# Reshaping a minibinder against a GGDEF domain

The binder covered a largely hydrophobic stretch of β-sheet on a GGDEF domain-containing protein from Marinobacter, along with a charged loop and parts of the neighbouring helices.

Target sequence: MSVIAIDFDHFKAVNDTHGHNVGDPVLVEVASVFRQFSRDRDLVARFGGEEFVILLPGADLAEAFGCAERIRNAVEAMIIDGGDGLAVQVTVSVGVAEVNPLLESVEGAVKRADRSLYEAKAGGRNRVCGYDVPAGKALPT

Starting binder, 64 residues: RRAELLLSVERLRRLGPEGRELFREAARQLVRYYQANAKSEEERELYADMGREFEELFREAERQ

Structure prediction before any mutation:
Amino acid sequence: MSVIAIDFDHFKAVNDTHGHNVGDPVLVEVASVFRQFSRDRDLVARFGGEEFVILLPGADLAEAFGCAERIRNAVEAMIIDGGDGLAVQVTVSVGVAEVNPLLESVEGAVKRADRSLYEAKAGGRNRVCGYDVPAGKALPT
Amino acid sequence: RRAELLLSVERLRRLGPEGRELFREAARQLVRYYQANAKSEEERELYADMGREFEELFREAERQ
């Protein structure tokens, strides 16, 4: 099982610039991409205003990373109709972690995915982290 | 504002009893993590609603 944590890049700026009448449809349109590019048995859930999590039963880290990259690329390519001729583009930052059921809980893997999401944001946003997290892993459960 | 669940009863049934139980427990732990880190009462209620929606889906998958 793997966890994908997704956050919108600069989404506050979309709401500040265009209002919630534009930002809310943007969230809906992009969330449909998360569903479209998820596997049939994946769980897609929204947490907070603009954070999403995907649980991927039976997926290893490489499979989850591939899914996350497909999602990131699809979102980057979207042009979302904001009304009145307004075209909105957004990106996402993504953190990925594989659950090791012998060593940790799902909560531990979610924490690692959140940490990798932070690294993706710190690294310049619009990217996926977690596959190449620094060596010398002694991450807690 | 709306929790979005994308999981079908049909897909849950295809996991088999052991697979469903593992996934159900993973979903509970996911909700617990976000409830514990919620920044407002509104977020806590959203996550509680999500937890109930997960449990209803798993329960329905067991019936058929």
């Amino acid at each position: 099982m793997s966890v994908i944590a997704i956050d919108f890049d600069h989404f506050k700026a979309v709401n500040d610039t265009h209002g919630h009448n534009v930002g809310d449809p943007v969230l809906v349109e992009v969330a449909s991409v998360f569903r479209q590019f998820s596997r049939d048995r994946d769980l897609v859930a929204r947490f907070g205003g603009e954070e999403f999590v995907i649980l991927l039963p039976g997926a290893d880290l490489a499979e989850a990373f591939g899914c996350a990259e497909r999602i990131r690329n699809a979102v980057e390519a979207m042009i979302i109709d904001g009304g009145d001729g307004l075209a909105v583009q957004v990106t996402v930052s993504v953190g990925v972690a594989e659950v090791n059921p012998l060593l940790e809980s799902v909560e531990g893997a979610v924490k690692r995915a959140d940490r990798s999401l932070y690294e993706a944001k710190a690294g310049g946003r619009n990217r996926v982290c977690g596959y190449d997290v620094p060596a010398g892993k002694a991450l807690p459960t | 504002r709306r929790a979005e669940l994308l999981l079908s009863v049909e897909r849950l049934r295809r996991l088999g009893p052991e697979g469903r139980e593992l996934f159900r427990e993973a979903a509970r732990q996911l909700v617990r993590y976000y409830q514990a880190n919620a920044k407002s009462e509104e977020e806590r209620e959203l996550y509680a609603d999500m937890g109930r929606e997960f449990e209803e889906l798993f329960r329905e998958a067991e019936r058929q």

On the target, Leu43, Phe47, Val53 and Leu55 lined the sheet, Asp40 and Arg41 lay in the loop, and Val106 and Val110 belonged to a flanking helix. All structures and binding effects here, however believable, were computed rather than measured. Each step made substitutions in the baseline, the best design up to that point, and was judged against it.

## Step 1: R1M, R11L, R32I

With R1M, R11L and R32I, recognition of the target was predicted to deteriorate. Arg11, in the binder's first helix, had formed a salt bridge with target Asp40, which leucine cannot do. The other replaced arginines had only grazed the target. The variant could not be placed reliably, and no single substitution could be blamed.

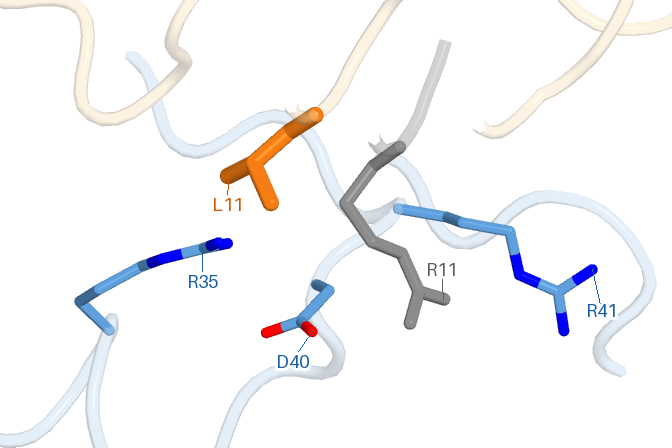
R11L near target Arg35, Asp40 and Arg41, with the old side chain gray, the new one orange and target residues blue. Each close-up shows one of several predicted models, with close polar atoms joined by dashes; only those that persist from model to model count as bonds in the text.

## Step 2: R2Y, L5F, Y47R

Upon R2Y, L5F and Y47R, the modelled complex formed about as readily, so the baseline stood. Binder Tyr2 reached target Leu27, Val28 and Arg46, and binder Phe5 lay against target Val44 and Ala45. Binder Arg47 paired with target Glu51, while binder Tyr34 lost its hydrogen bond to that glutamate. Gains and losses may have cancelled.

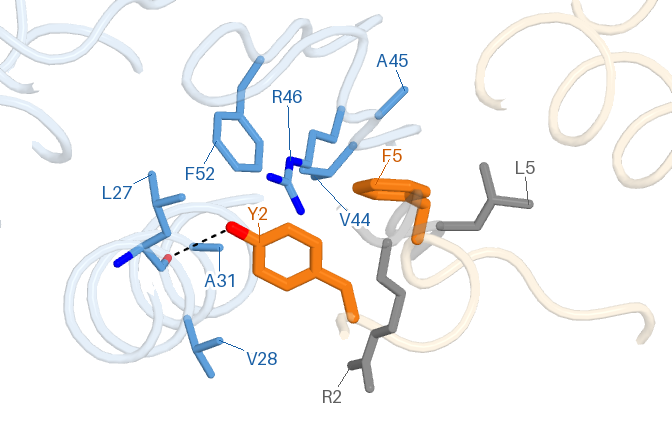
L5F and R2Y with target Leu27, Val28, Val44, Ala45 and Arg46.

## Step 3: Y33F, E43D

What Y33F and E43D did to predicted binding was leave it much as it was, and neither was kept. Phenylalanine lacks the hydroxyl through which binder Tyr33 had bonded to target Asp114; binder Glu43 had been peripheral. That hydrogen bond may have been dispensable, though the variant's placement was uncertain.

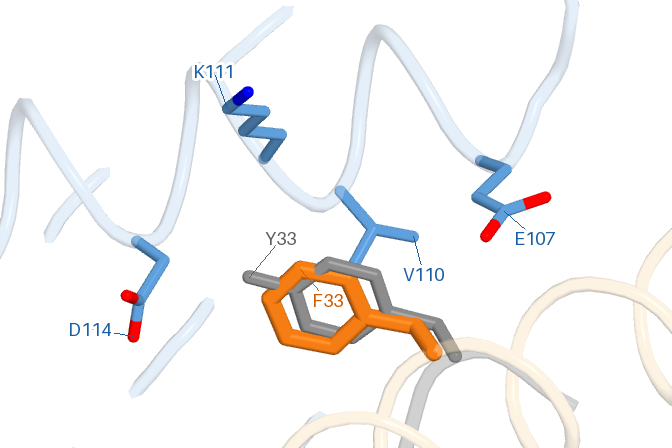
Y33F beside target Val110, Lys111 and Asp114.

## Step 4: R11V, A27G, Y33W

With R11V, A27G and Y33W, recognition was expected to continue essentially unaltered, and the baseline stayed. Binder Val11 still touched target Asp40, without the salt bridge, and binder Gly27 made little contact. The binder's larger Trp33 spread across target Glu107, Val110, Lys111 and Asp114, possibly offsetting the lost charge pair.

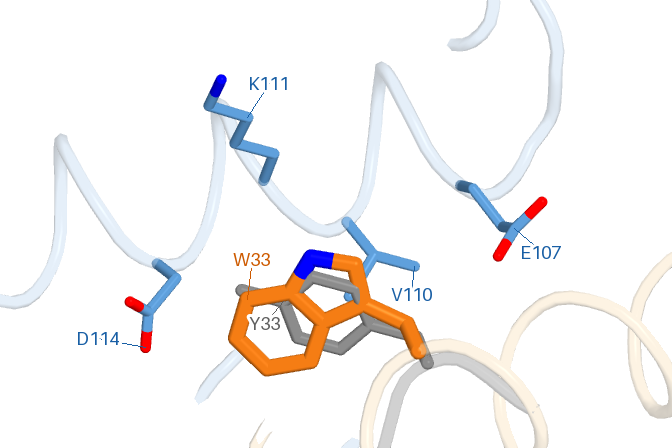
Y33W with target Glu107, Val110, Lys111 and Asp114.

## Step 5: A27P, Y34D, M50K

Upon A27P, Y34D and M50K, the complex was predicted to form less readily. Binder Tyr34 and Met50 had both rested against target Phe47. No dependable structure emerged, but charges are costly to bury on such a surface, and proline could have distorted the binder's second helix.

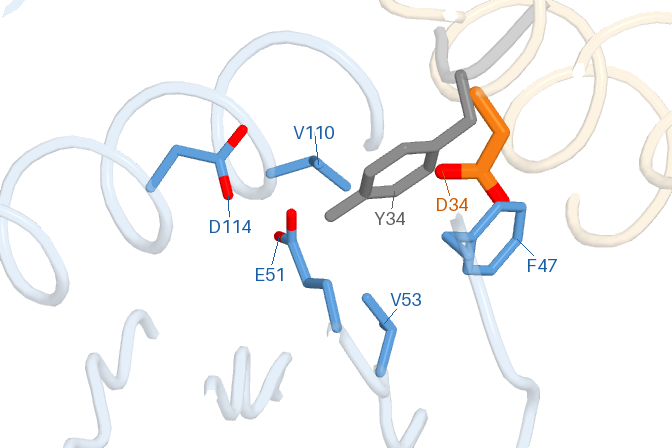
Y34D, overlaid on the earlier pose, with target Phe47, Glu51 and Val53.

## Step 6: R11F

What R11F did to computed binding was weaken it. An aromatic ring cannot reproduce binder Arg11's salt bridge to target Asp40. Since valine had been tolerated alongside other substitutions in step 4, the ring's bulk may also have mattered, although no reliable pose was available to show this.

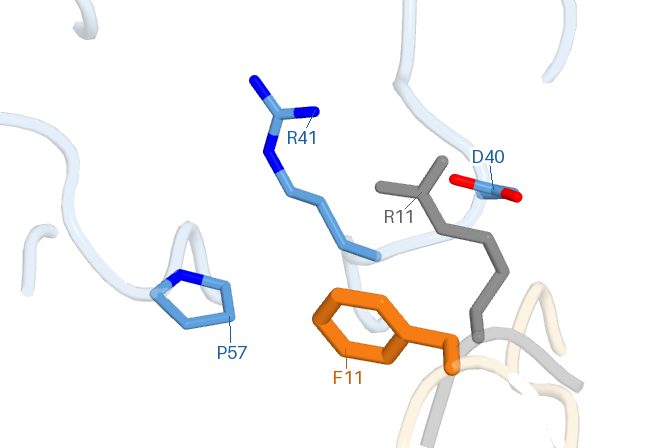
R11F near target Asp40, Arg41 and Pro57.

## Step 7: L15D, F23Q

Once L15D and F23Q were made, predicted recognition deteriorated. Binder Leu15 had leaned on target Arg41, and binder Phe23 had nestled among target Met1, Leu43, Leu55 and Pro57. The polar replacements may have surrendered that packing without compensation; their own contacts remained unresolved.

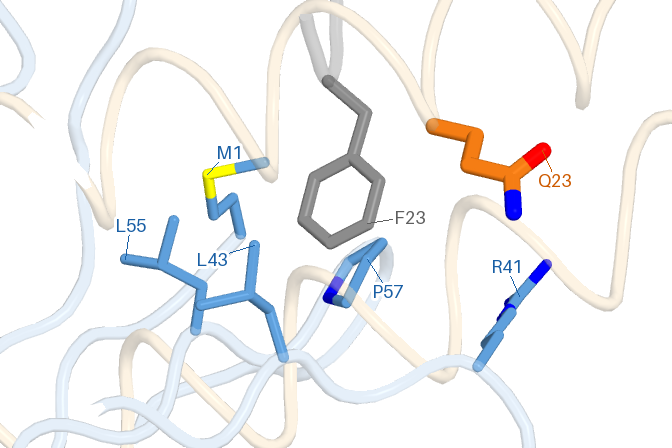
F23Q, overlaid on the earlier pose, with target Met1, Leu43, Leu55 and Pro57.

## Step 8: E4L

Upon E4L, the modelled complex formed about as readily, and the substitution was set aside. Glu4, in the binder's strand, had only skimmed target Arg35 and Val44 through Arg46. Its side chain probably contributed little in this design, though leucine's position was uncertain.

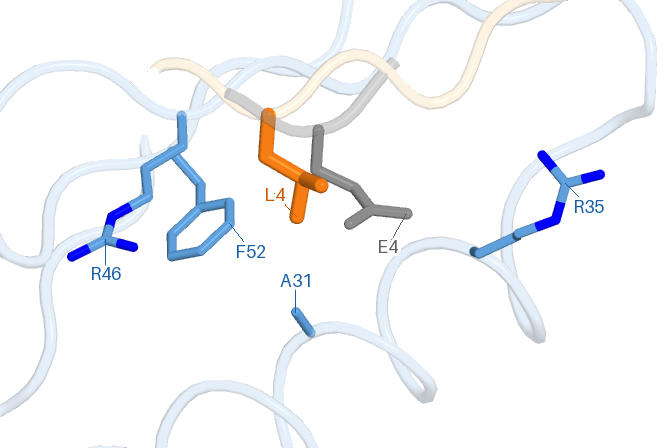
E4L near target Ala31, Arg35, Arg46 and Phe52.

## Step 9: R2Q, Q29R

The predicted effect of R2Q and Q29R was to weaken binding. Binder Gln29 had hydrogen-bonded to the backbone of target Val106 and Glu107, whereas binder Arg2 had made scant contact. A longer arginine might have fitted poorly against that helix, but no trustworthy pose supported the inference.

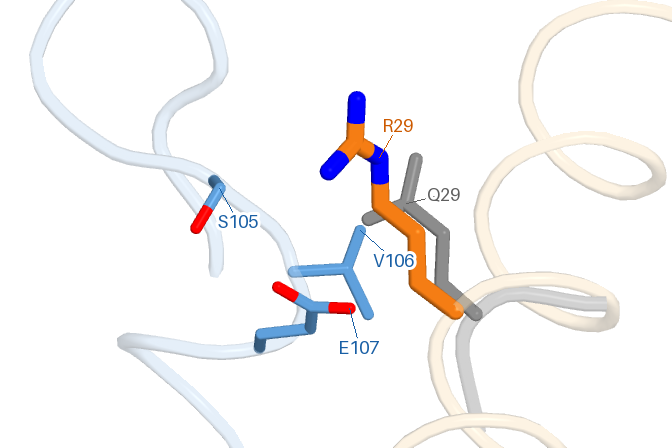
Q29R beside target Ser105, Val106 and Glu107.

## Step 10: Y33L, Y34W

With Y33L and Y34W, recognition was expected to deteriorate. Binder Tyr34 had fitted among target Phe47, Val53 and Val110 while bonding to Glu51. Tryptophan may have crowded that site, or leucine may have covered the target helix less well than the aromatics tried at binder position 33. The pose was too uncertain to tell.

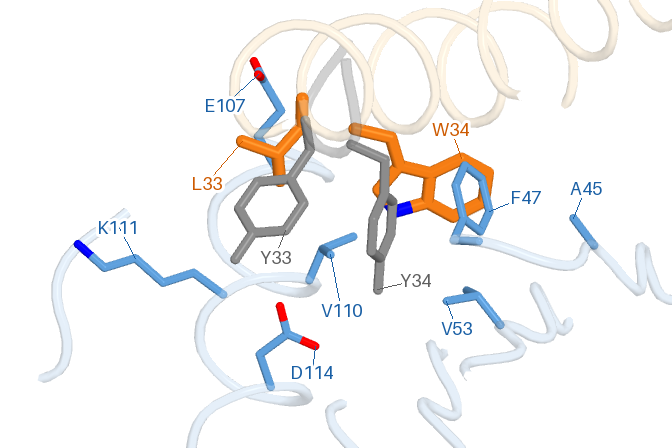
Y34W and Y33L, overlaid on the earlier pose, with target Phe47, Val53 and Val110.

## Step 11: L5F

Upon L5F, the complex was predicted to form far more readily, and this became the baseline. In the binder's strand, Leu5 had scarcely reached target Val44; phenylalanine lay against target Leu43 and Ala45. Hydrogen bonds involving the backbone appeared from binder Arg1 and Glu4 to target Arg46, and from binder Arg2 to target Gly48, although binder Phe23 and Ala26 lost some packing.

The broad ring probably seated the strand along the target's sheet. Its companions in step 2 had apparently masked this benefit.

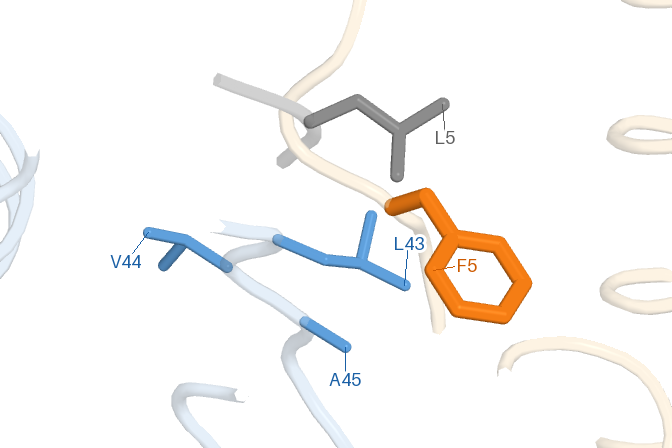
L5F with target Leu43, Val44 and Ala45.

## Step 12: L15Y, A26M, Y47R

What L15Y, A26M and Y47R did to modelled binding was weaken it greatly. Tyr47, in the binder's third helix, had rested on target Phe47. Losing that aromatic contact could also explain step 2, but the larger side chains at binder positions 15 and 26 remained suspects, and the variant had no settled pose.

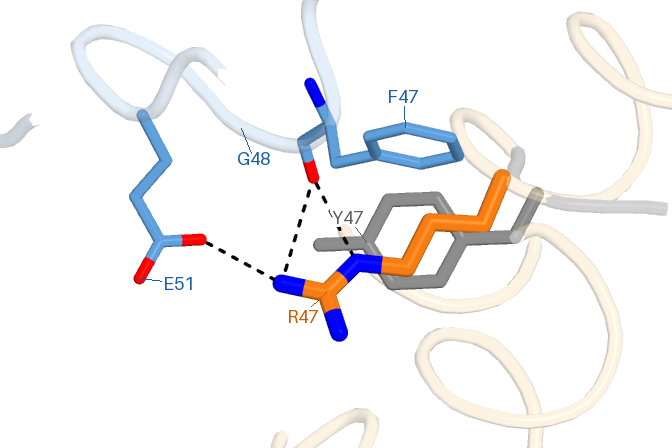
Y47R near target Phe47, Gly48 and Glu51.

## Step 13: E4Q, R11N

With E4Q and R11N, computed recognition deteriorated sharply. Binder Gln4 preserved the backbone pairing with target Arg46. Binder Arg11 had bonded to the backbone of target Arg39, Asp40 and Asp42, but the shorter, neutral asparagine reached only Asp40. Binder Arg1 and Arg2 also lost their hydrogen bonds, so the cost may have been spread across both sites.

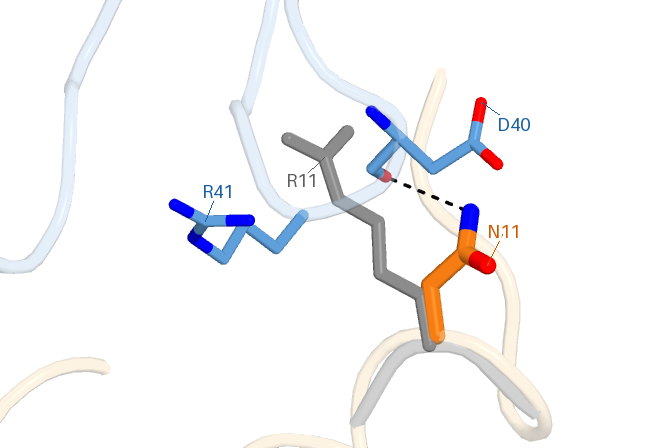
R11N with target Asp40 and Arg41, the old binder overlaid on the new pose.

## Step 14: F5K, R11M, R32K

Upon F5K, R11M and R32K, the modelled complex formed far less readily. Lysine replaced the binder ring lying on target Leu43 and Ala45, and methionine could not supply arginine's hydrogen bonds to the target loop. Either seemed a likelier cause than the conservative R32K beside target Glu107, though the new geometry was unresolved.

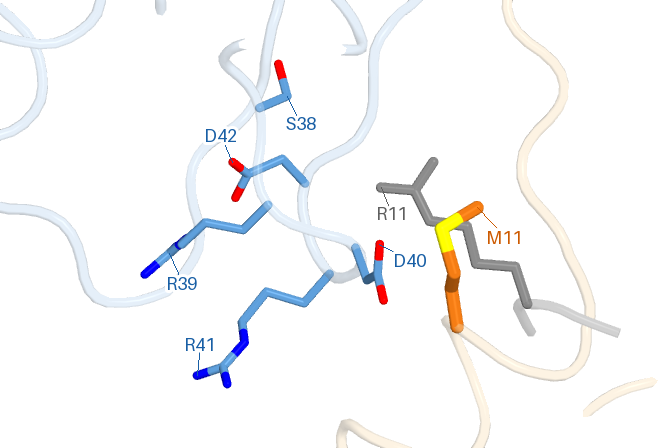
R11M beside target Ser38 through Asp42.

## Step 15: R2K, L22F

R2K and L22F left predicted binding roughly as it was and were not retained. Binder Lys2 kept the backbone bond to target Gly48, and binder Phe22 touched target Met1 and Pro57 as leucine had. Both preserved the side chain's general character, which may explain the tolerance.

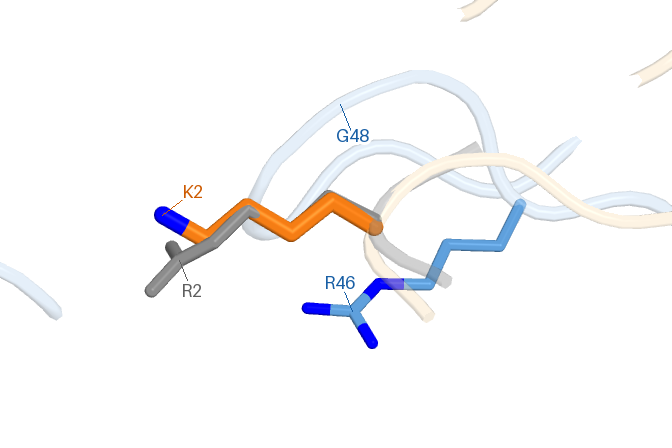
R2K near target Arg46 and Gly48.

## Step 16: R1K, R2I

With R1K and R2I, recognition was predicted to deteriorate greatly. The binder's tip lost its hydrogen bonds to target Arg46 and Gly48, and binder Phe5 slipped off target Leu43. Even backbone bonds can depend on side chains, and branched isoleucine may have redirected this loop, although its effect was not isolated.

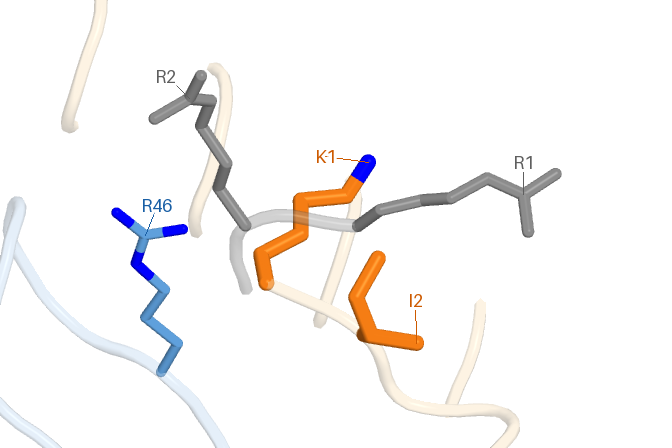
R2I and R1K with target Arg46, the old binder overlaid on the new pose.

## Step 17: L7T, L22E, F23K

Upon L7T, L22E and F23K, the modelled complex formed more readily, and all three joined the baseline. In the binder's second helix, Glu22 formed a salt bridge with target Arg41 while still touching Pro57. Binder Lys23 bonded to the backbone of target Asp40 and Asp42 and retained packing against Leu43. Binder Thr7 made no lasting contact.

Lysine's hydrocarbon stem and charged tip plausibly suited this boundary between sheet and loop, offering a reach that glutamine lacked in step 7. The credit nevertheless belonged to the group.

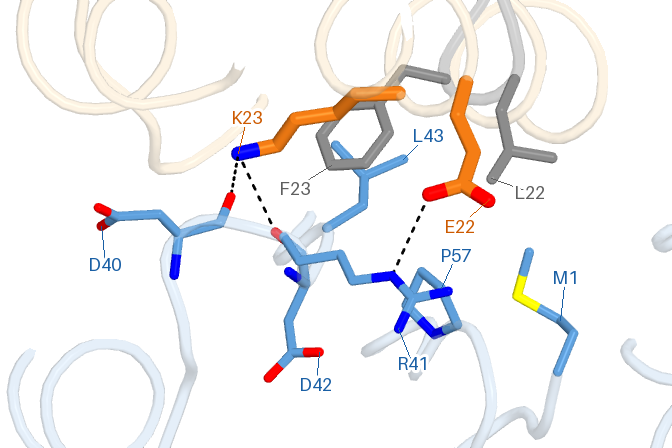
F23K and L22E with target Asp40, Arg41, Asp42, Leu43 and Pro57.

## Step 18: R11L, K39R

What R11L and K39R did to expected binding was weaken it severely. Binder Arg11 had held target Asp40 by a salt bridge and the Ser38 backbone by a hydrogen bond. Leucine's side chain can do neither, and binder Lys39 had no stable target contact, so R11L was the likelier cause. The variant's placement remained doubtful.

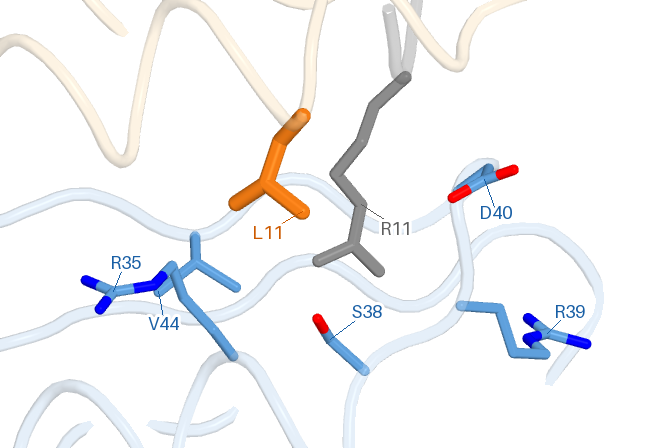
R11L, overlaid on the earlier pose, with target Ser38, Arg39 and Asp40.

## Step 19: A26L, R59E

With A26L and R59E, predicted recognition improved, and both were kept. Binder Ala26 had hardly reached the sheet, whereas leucine met target Met1 and Leu55, plausibly filling spare hydrophobic space. Elsewhere, binder Glu4 gained a salt bridge to target Arg46, and binder Tyr33 lost its bond to target Asp114. Binder Glu59 made no persistent contact, though an indirect contribution remained possible.

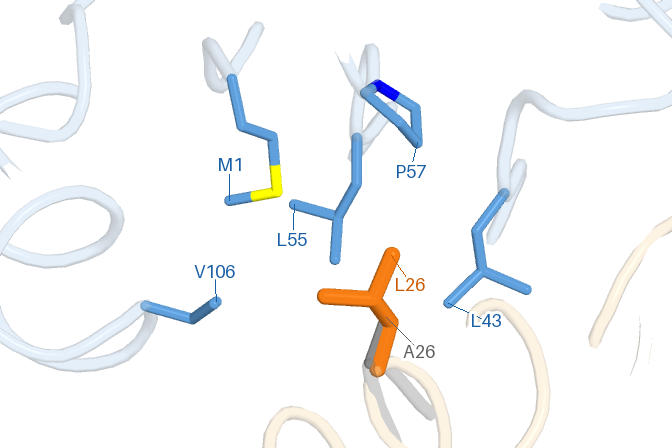
A26L among target Met1, Leu43, Leu55, Pro57 and Val106.

## What this target wants from a binder

The best design carried L5F, L7T, L22E, F23K, A26L and R59E. It was predicted to bind far better than the starting binder, with a confidently modelled interface.

Final sequence: RRAEFLTSVERLRRLGPEGREEKRELARQLVRYYQANAKSEEERELYADMGREFEELFEEAERQ

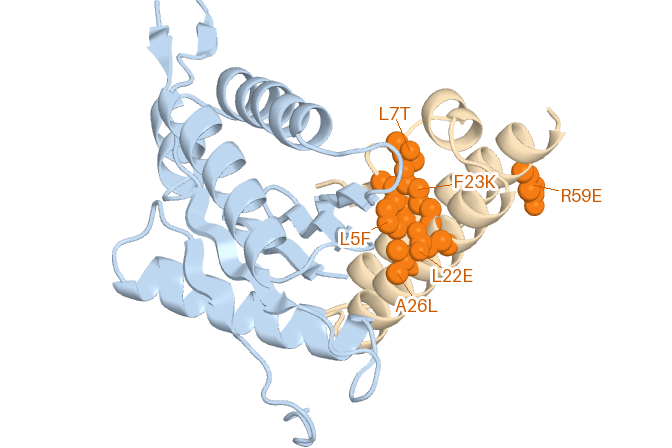
The whole final complex, with the target pale blue, the binder pale orange and side chains that differ from the start as orange spheres.

The predictions favored a binder whose N-terminal backbone paired with target Val44, Arg46 and Gly48, with arginine or lysine at binder position 2. Binder Phe5, lying over target Leu43 and Ala45, provided the only gain traced to a single substitution.

At the charged loop, they favored complementary side chains: binder Arg11 and Arg14 facing target Asp40, binder Glu22 facing target Arg41, and binder Lys23 reaching the loop's backbone. Across the sheet and flanking helix, they favored hydrophobic cover from binder Leu26, Leu30, Tyr34, Tyr47 and Met50, with an aromatic ring at position 33.

The predictions argued against replacing binder Arg11, loosening the N-terminal pairing, placing charges at binder positions 5, 34 or 50, or putting proline in the second helix. Most of these cautions came from combined substitutions, so they were less certain for any one residue.